# Reading a nanobody interface, mutation by mutation

The target is a bacterial plasmid stabilization protein, or possibly one domain of it. Its site combines a strand near the N-terminus with a helix bearing basic, nonpolar and acidic side chains.

Target sequence: MRRIIFSDSATSNVLRLRRFLAKESPVAAKKAAALIMDAANHLIENPFIGKPVNNMLHYRDLLTRFGVGGYVLRYRVHMEIIYIVHVRHYREEDFKSK

Starting nanobody: EVQLVESGGGVVQPGGSLRLSCAASGFPVSSKNSYWYRQAAGIERELIASITIFGDTKYVDSVKGRFTISRDNSENTMYLQMNSLRAEDTGLYYCATLNMEGGTLWKVWGQGTLVTVSS

The predicted pose of the binder on its target:
């Protein structure tokens, strides 16, 4: 049975994101959490739906969208475990590109 | 402890309808995203419908317009209304949710309920 493990870094990413969103809209923060969990469900079903990451062998990015943005989950698969190593808002990458 | 129990499966003729139930225990049904899957003989389990905690729904193309996922918070139960059933809808139907503990996610499944559409 497949499991998803969030790394310490990914956990910190999600907490920071939710805290940032909650300052402006508690509803948006809860919606973001629901979308991230829904993306996790899709990865359990098909771990290879994310796009391969250039220059990071074995890593993939899954984009999950809402509104004009979305979230990117960076992960890799080992056997029955999906390791999520980074979570960011799509706009953060487009705007800050680091 | 998070548990799901399906019911409502049965035998139905093509064009008929069934409503499946998924009773949740150990959590409010409104607090987690929930899913319906089906599994036909010889085929891997297929996600067919989902509902988020905000009520946003998604369906696979083969069931859009025929199936409706919903929930009733007072009964702590999720439903799948299946209309215009076809022979290819025959299979074992499962509800599922994601449980999370200590940064680890895994699926929790019901036992399944059998739907047979006779052709």
């Amino acid at each position: 049975m497949r499991r998803i493990i969030f790394s310490d870094s990914a956990t910190s990413n999600v907490l920071r994101l939710r805290r940032f969103l909650a300052k402006e809209s508690p509803v948006a923060a809860k919606k973001a959490a629901a979308l991230i969990m829904d993306a996790a469900n899709h990865l359990i079903e098909n771990p290879f739906i994310g796009k391969p990451v250039n220059n990071m062998l074995h890593y993939r990015d899954l984009l999950t969208r809402f509104g004009v943005g979305g979230y990117v989950l960076r992960y890799r698969v080992h056997m029955e475990i999906i390791y999520i190593v980074h979570v960011r808002h799509y706009r953060e990458e487009d705007f800050k590109s680091k | 402890e998070v548990q799901l129990v399906e019911s409502g499966g049965g035998v139905v003729q093509p064009g008929g309808s069934l409503r499946l139930s998924c009773a949740a225990s150990g959590f409010p049904v409104s607090s987690k995203n929930s899913y319906w899957y089906r599994q036909a003989a010889g085929i891997e389990r297929e996600l067919i419908a989902s509902i988020t905690i905000f009520g946003d729904t998604k369906y696979v193309d083969s069931v859009k317009g025929r199936f409706t996922i919903s929930r009733d918070n007072s009964e702590n139960t999720m439903y799948l209304q299946m209309n215009s059933l076809r022979a290819e809808d025959t299979g074992l139907y499962y509800c599922a949710t994601l449980n999370m503990e200590g940064g680890t996610l895994w699926k929790v499944w019901g036992q399944g309920t059998l739907v047979t559409v006779s052709s």

All structures and changes in binding here come from computation, not experiment. Numbering is sequential along each chain and follows no antibody scheme. Every mutation is in the nanobody, and each variant is built on and compared with the incumbent, the best design so far.

## The binding loops

What happens when Thr57Ile makes a CDR2 side chain more hydrophobic? The modelled interaction stays about the same. Neither residue keeps steady contact with the target, so the starting design remains the incumbent.

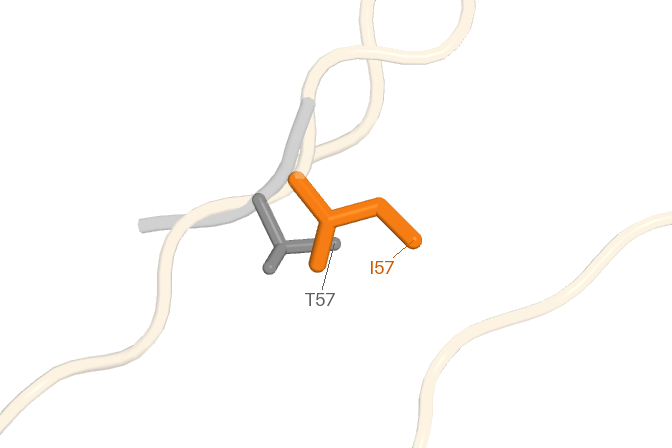
Thr57Ile is shown with the old side chain gray and the new one orange; target residues, blue in close-ups, are too distant to appear here. Each close-up shows one of several predicted models, with close polar atoms joined by dashes; the discussion ignores those that don't recur across predictions.

What about Phe54Asp in CDR2 with Lys107Ala in CDR3? The modelled interaction gets far weaker. In the incumbent, Phe54 rests against target Val27, Lys30 and Lys31, while Lys107 hydrogen-bonds to target Asn41, touches Ile44 and forms a salt bridge with Glu45. The variant cannot be placed reliably, and either loss could be responsible.

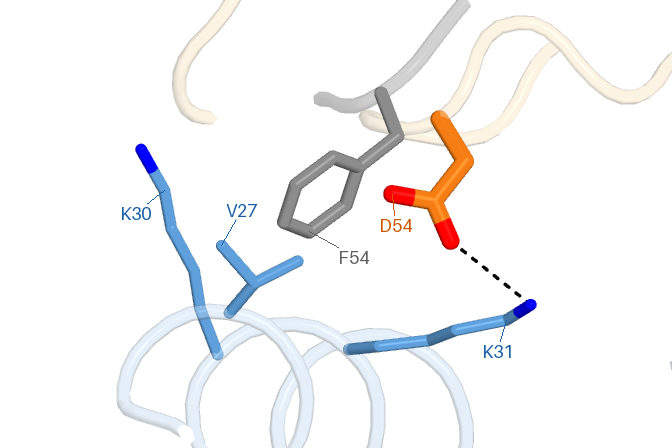
Phe54Asp is shown with target Val27, Lys30 and Lys31.

How does Met100Leu in CDR3 fare? Predicted binding hardly moves, and methionine stays. It lies against target Phe6, whereas the branched leucine finds no lasting partner, which suggests that this contact contributes little.

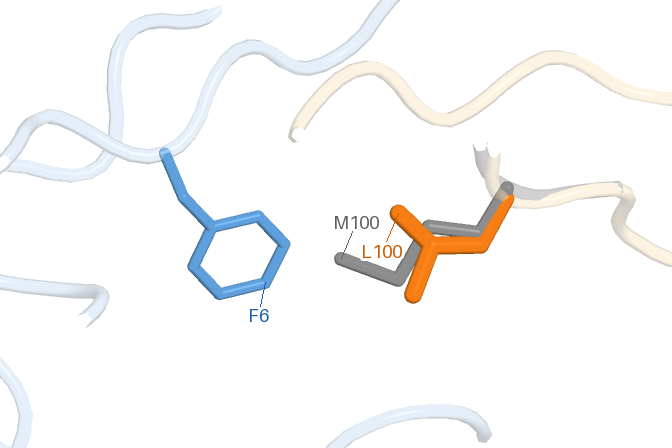
Met100Leu appears beside target Phe6.

What does Lys107Tyr do alone? It greatly weakens the modelled interaction, leaving no dependable pose. Lysine's flexible, positively charged side chain suits target Asn41 and Glu45, and a bulky neutral ring probably cannot serve them in the same way.

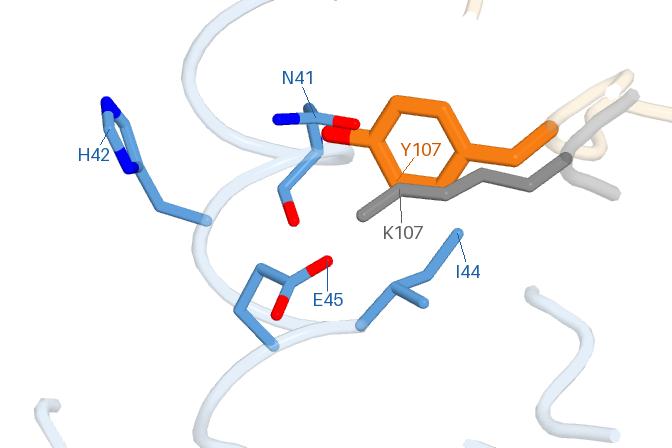
Lys107Tyr is laid onto the earlier pose, with target Asn41, His42, Ile44 and Glu45.

In CDR1, what follows from Asn33Ile with Tyr35Pro? A much weaker modelled interaction results, with the nanobody's position uncertain. The incumbent's Asn33 hydrogen-bonds to the backbone of target Ala34, and Tyr35 bonds to target Asp38 while leaning on Asn41. Neither new side chain can make those bonds, and proline may distort the backbone, but the two effects cannot be separated.

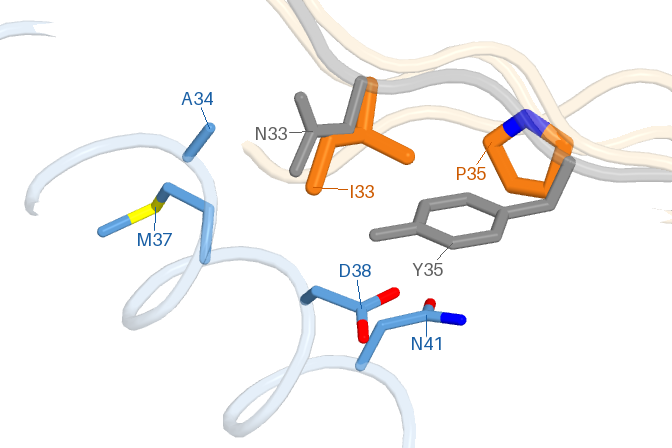
Asn33Ile and Tyr35Pro are drawn with target Ala34, Met37, Asp38 and Asn41.

## CDR3 along the target strand

How does CDR3 respond to Met100Thr with Gly103Trp? The modelled interaction weakens, and no trustworthy pose emerges. In the incumbent both positions meet target Phe6, Met100 through its side chain and Gly103 through a hydrogen bond between backbones. Threonine offers less nonpolar surface and tryptophan may crowd the pairing, so either could contribute.

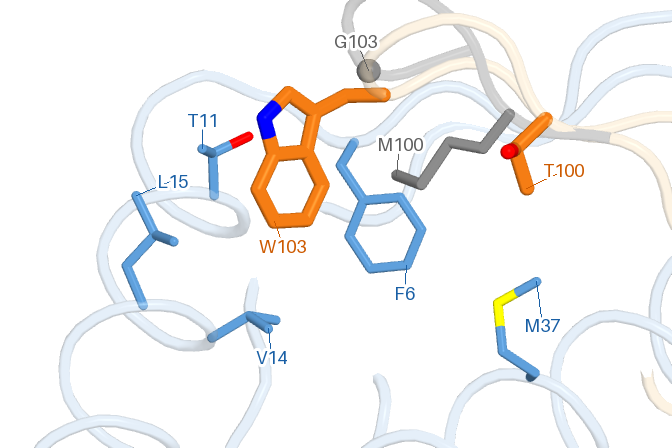
Gly103Trp and Met100Thr appear with target Phe6, Thr11, Val14, Leu15 and Met37.

And Gly103Asn by itself? The modelled interaction gets stronger, and this variant becomes the incumbent. Asn103 keeps the backbone pairing with target Phe6, adds a side-chain hydrogen bond to that residue's backbone, and nestles against it. A small amide can satisfy exposed polar groups along a strand, which plausibly explains the gain.

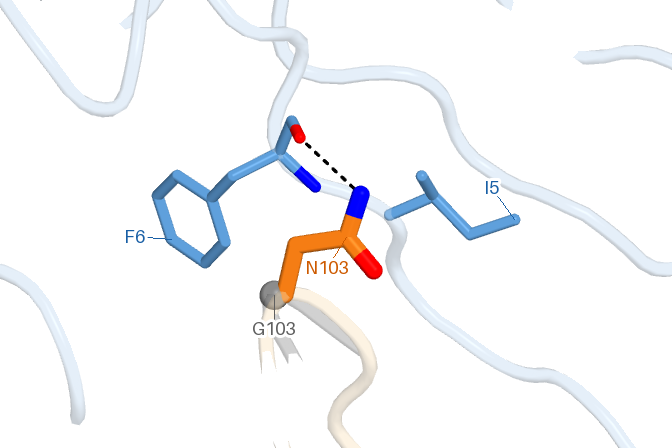
Gly103Asn is shown beside target Ile5 and Phe6.

## CDR1 and CDR2 on the target helix

What does a positive charge do in CDR1, through Tyr35Arg? Predicted binding falls sharply. In place of tyrosine's hydrogen bond, arginine forms salt bridges with target Asp38 and Glu45 and bonds to His42, still touching Asn41. However, the nanobody's framework Tyr37 loses its bond to target Asn41, and its Lys58 loses a salt bridge with target Asp38. Arginine seems to compete with its neighbours for partners.

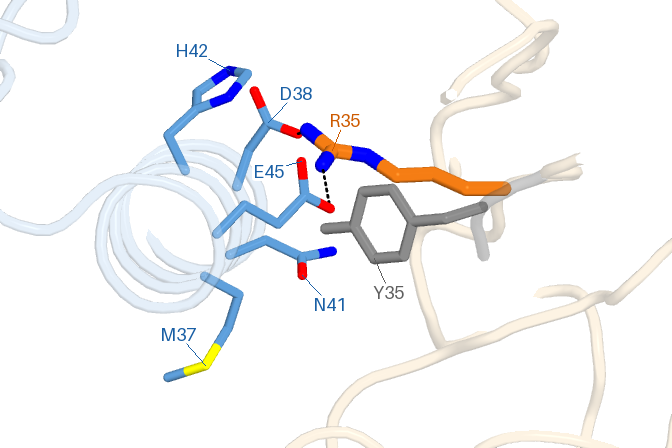
Tyr35Arg appears among target Met37, Asp38, Asn41, His42 and Glu45.

How does the nonpolar Tyr35Leu compare with the incumbent? Here too the modelled interaction is far weaker, and the pose is unresolved. Leucine lacks both the hydroxyl that meets target Asp38 and the flat ring that covers Asn41. Hydrophobicity alone appears insufficient, and Tyr35 stays.

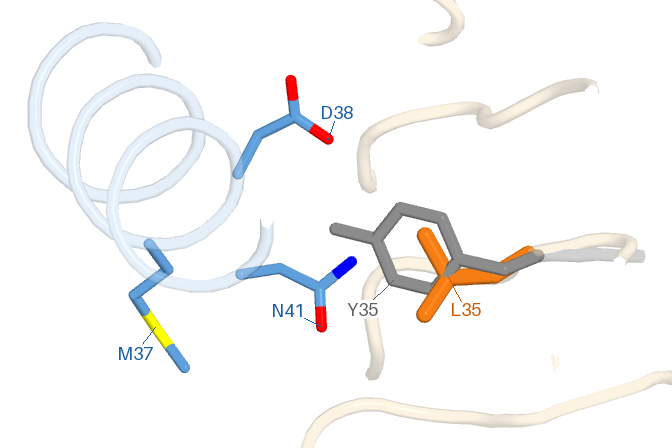
Tyr35Leu is drawn with target Met37, Asp38 and Asn41.

What comes of pairing Asn33Arg in CDR1 with Asp56Trp in CDR2? The modelled interaction strengthens, and both are carried forward. Position 33 trades its bond to the target Ala34 backbone for a salt bridge with Asp38. Where Asp56 only grazes target Lys31, tryptophan spreads over Lys30, Lys31 and Ala34, a sensible match because lysine stems are nonpolar.

Elsewhere, nanobody Trp106 gains contact with target Met1, while Tyr35 loses its hydrogen bond and Ile53 and Phe54 leave target Ala34 and Val27, respectively. Neither mutation can take sole credit.

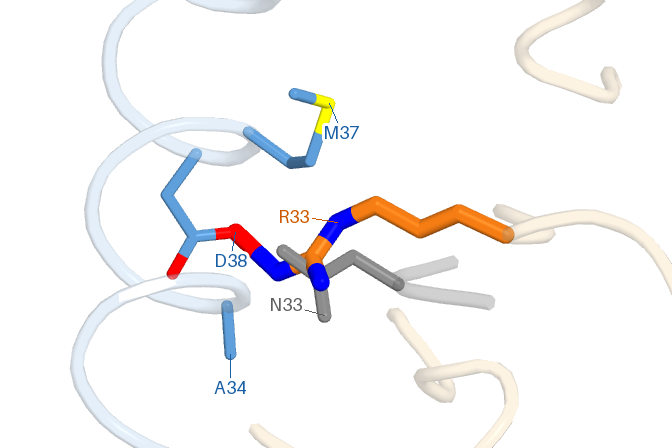
Asn33Arg is shown with target Ala34, Met37 and Asp38.

Where do Ser34Met in CDR1 and Phe54Val in CDR2 lead? They give a weaker modelled interaction and are set aside. Nanobody position 34 has no steady contact either way, and valine loses phenylalanine's hold on target Lys30. Despite some new packing elsewhere, Trp56 also leaves that lysine, and the Lys58 salt bridge and Trp106 contact disappear. Either mutation might shift the loops.

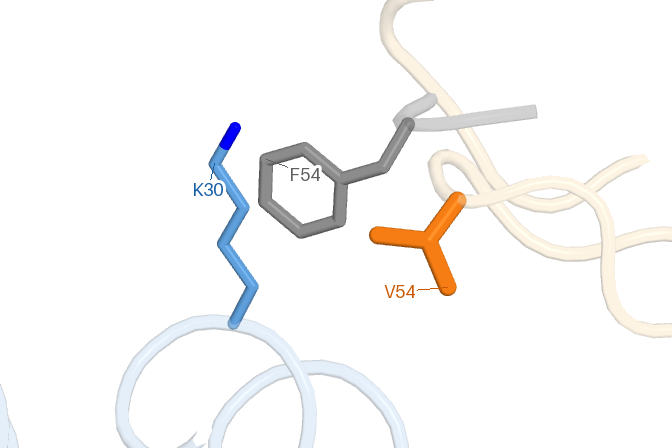
Phe54Val appears beside target Lys30.

## Across strand and helix

What is the effect of Asn103Arg with Lys107His in CDR3? The modelled interaction becomes much weaker. Arg103 preserves the contacts with target Phe6 and adds a salt bridge to Asp8. His107 still meets target Asn41 and Ile44 but, being mostly uncharged, lacks the bridge to Glu45. Nanobody Trp109 also replaces Trp106 against target Met1. The lost charge would fit the other results at position 107, although this pair does not isolate it.

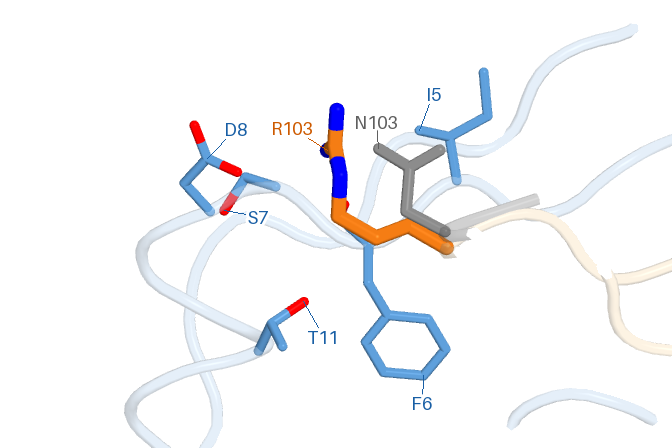
Asn103Arg is drawn with target Ile5, Phe6, Ser7, Asp8 and Thr11.

What if Phe54Val comes with Arg33Asn? The modelled interaction grows stronger, making this the incumbent. Asn33 exchanges the salt bridge to target Asp38 for the bond to the Ala34 backbone, and Tyr35 regains its bond to that aspartate. Val54 touches target Lys30 and Lys31, where phenylalanine reaches only the first.

Nanobody Thr52 and Ile53 gain packing against target Ala34 and Lys30, respectively, while Trp56, Trp106 and Lys107 each shed a contact. Valine at 54 thus occurs in both a losing and a winning pair, so its companion mutation appears to matter.

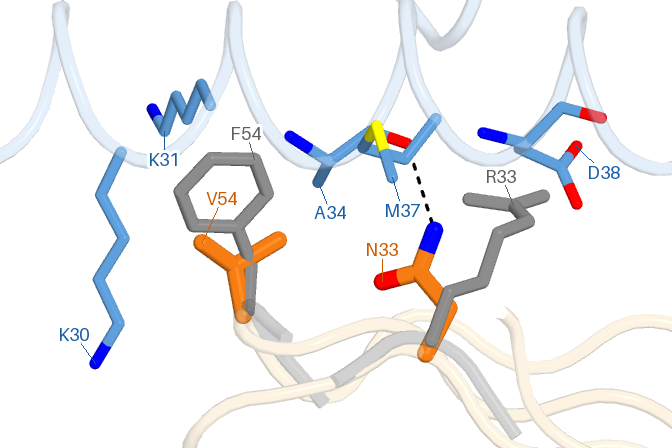
Arg33Asn and Phe54Val are shown, the old binder laid onto the new pose, with target Lys30, Lys31, Ala34, Met37 and Asp38.

How do Tyr35Phe in CDR1 and Leu105Ile in CDR3 fare together? Predicted binding is essentially unchanged, and the incumbent stands. Phe35 loses the bond to target Asp38 but still covers Asn41. Ile105 keeps the backbone bond to target Ile4 and the packing with Phe6 and Met37, losing only the packing with Ile4. Taken with the proline, arginine and leucine variants, this suggests that the ring at 35 matters more than the hydroxyl.

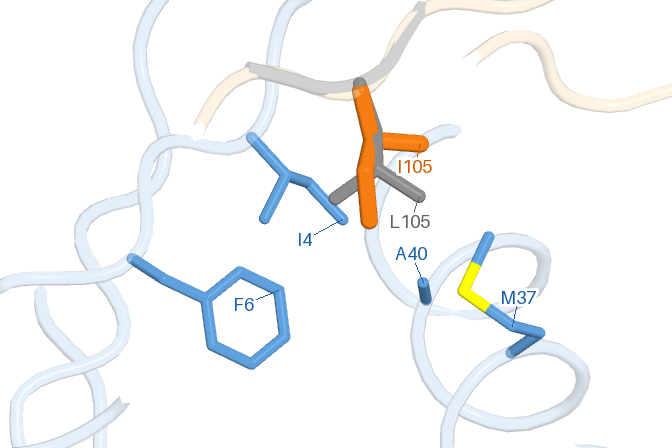
Leu105Ile appears with target Ile4, Phe6, Met37 and Ala40.

What happens with two smaller residues, Asn33Ser in CDR1 and Asn103Gly in CDR3? The modelled interaction loses strength. Serine gives up the bond to target Ala34 and merely brushes Met37, while glycine retains only the backbone pairing with target Phe6. Nanobody Tyr35, Leu98 and Leu105 each lose a contact too. This agrees with the earlier benefit of Asn103, though serine's share is unknown.

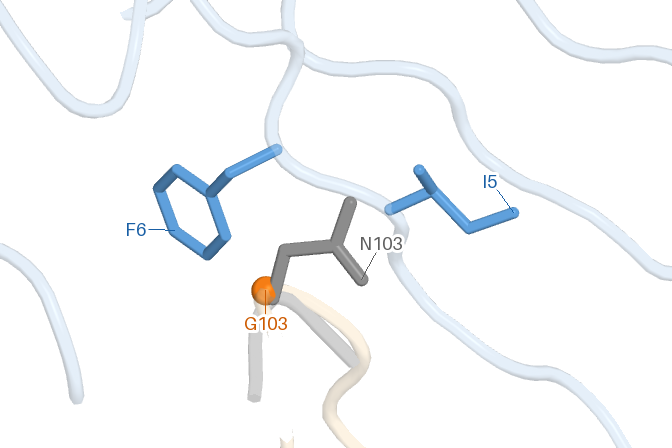
Asn103Gly is shown beside target Ile5 and Phe6.

What does a larger CDR2 residue, Thr52Tyr, bring? The modelled interaction holds roughly level, so threonine stays. Tyrosine keeps the contact with target Ala34 and adds packing and a hydrogen bond to Asp38. Meanwhile nanobody Lys58 loses its salt bridge to that aspartate and Ile53 leaves target Lys30, so gains and losses may cancel.

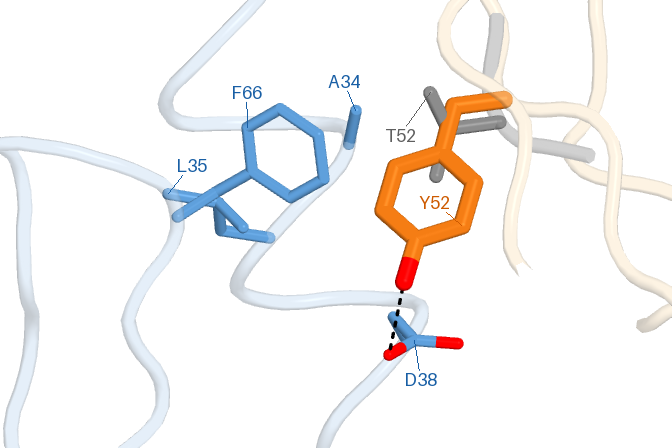
Thr52Tyr is drawn with target Ala34, Leu35, Asp38 and Phe66.

How do two acids, Ile53Asp in CDR2 and Thr104Glu in CDR3, affect the complex? They make the modelled interaction far weaker. Glu104 turns threonine's packing against target Arg3 into a salt bridge. Asp53, however, scarcely reaches target Ala34, whereas isoleucine covers both it and Lys30, and nanobody Val54, Leu98 and Leu105 each lose some packing. A charge on this nonpolar patch may be the cost, but neither mutation is tested alone.

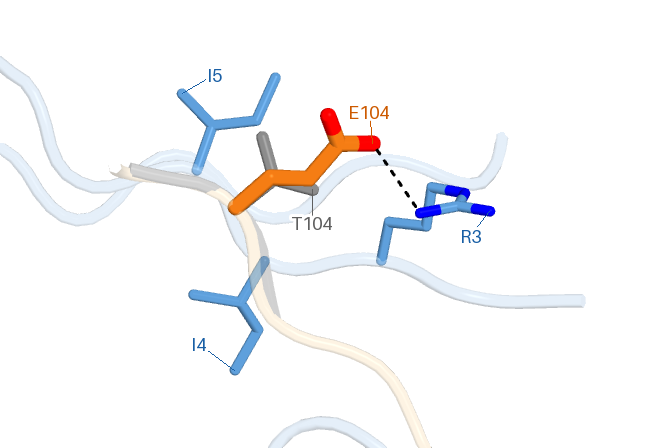
Thr104Glu appears with target Arg3, Ile4 and Ile5.

## The whole interface

The best design is the incumbent produced by Arg33Asn with Phe54Val. It differs from the start by Phe54Val, Asp56Trp and Gly103Asn, and its modelled interaction is far stronger, with a confidently predicted interface.

Final nanobody: EVQLVESGGGVVQPGGSLRLSCAASGFPVSSKNSYWYRQAAGIERELIASITIVGWTKYVDSVKGRFTISRDNSENTMYLQMNSLRAEDTGLYYCATLNMEGNTLWKVWGQGTLVTVSS

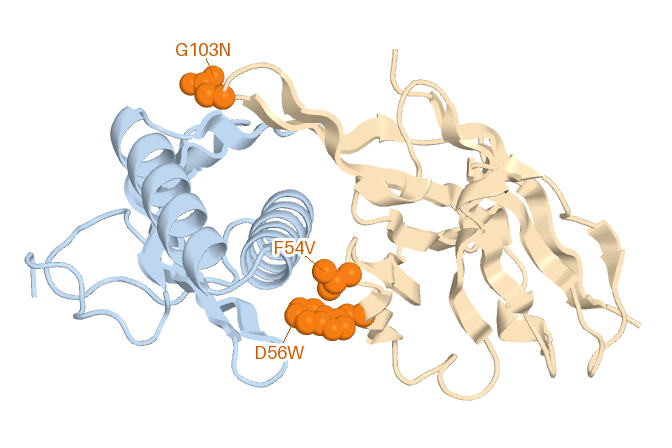
The final complex is shown with the target pale blue, the binder pale orange and the side chains that differ from the start as orange spheres.

Along the target strand, the predictions favor backbone pairing from nanobody positions 103 and 105 to target Phe6 and Ile4. Asparagine at 103 adds a further hydrogen bond, and nonpolar side chains at 98 and 105 cover target Phe6, Met37 and Ala40.

Around target Lys30, Lys31 and Ala34, they favor a largely nonpolar CDR2 surface of Ile53, Val54 and Trp56, with the tryptophan also reaching target Leu35 and Phe66. Nanobody Asn33 bonds to the helix backbone nearby. Toward target Asp38, Asn41 and Glu45, they favor an aromatic ring at nanobody position 35 and lysine at 107, accompanied by polar contacts from Tyr37 and Lys58.

The predictions argue against removing that ring or that lysine and, less certainly, against acids at 53 or 54. They also give little reason to add a salt bridge or hydrogen bond that takes a neighbour's partner.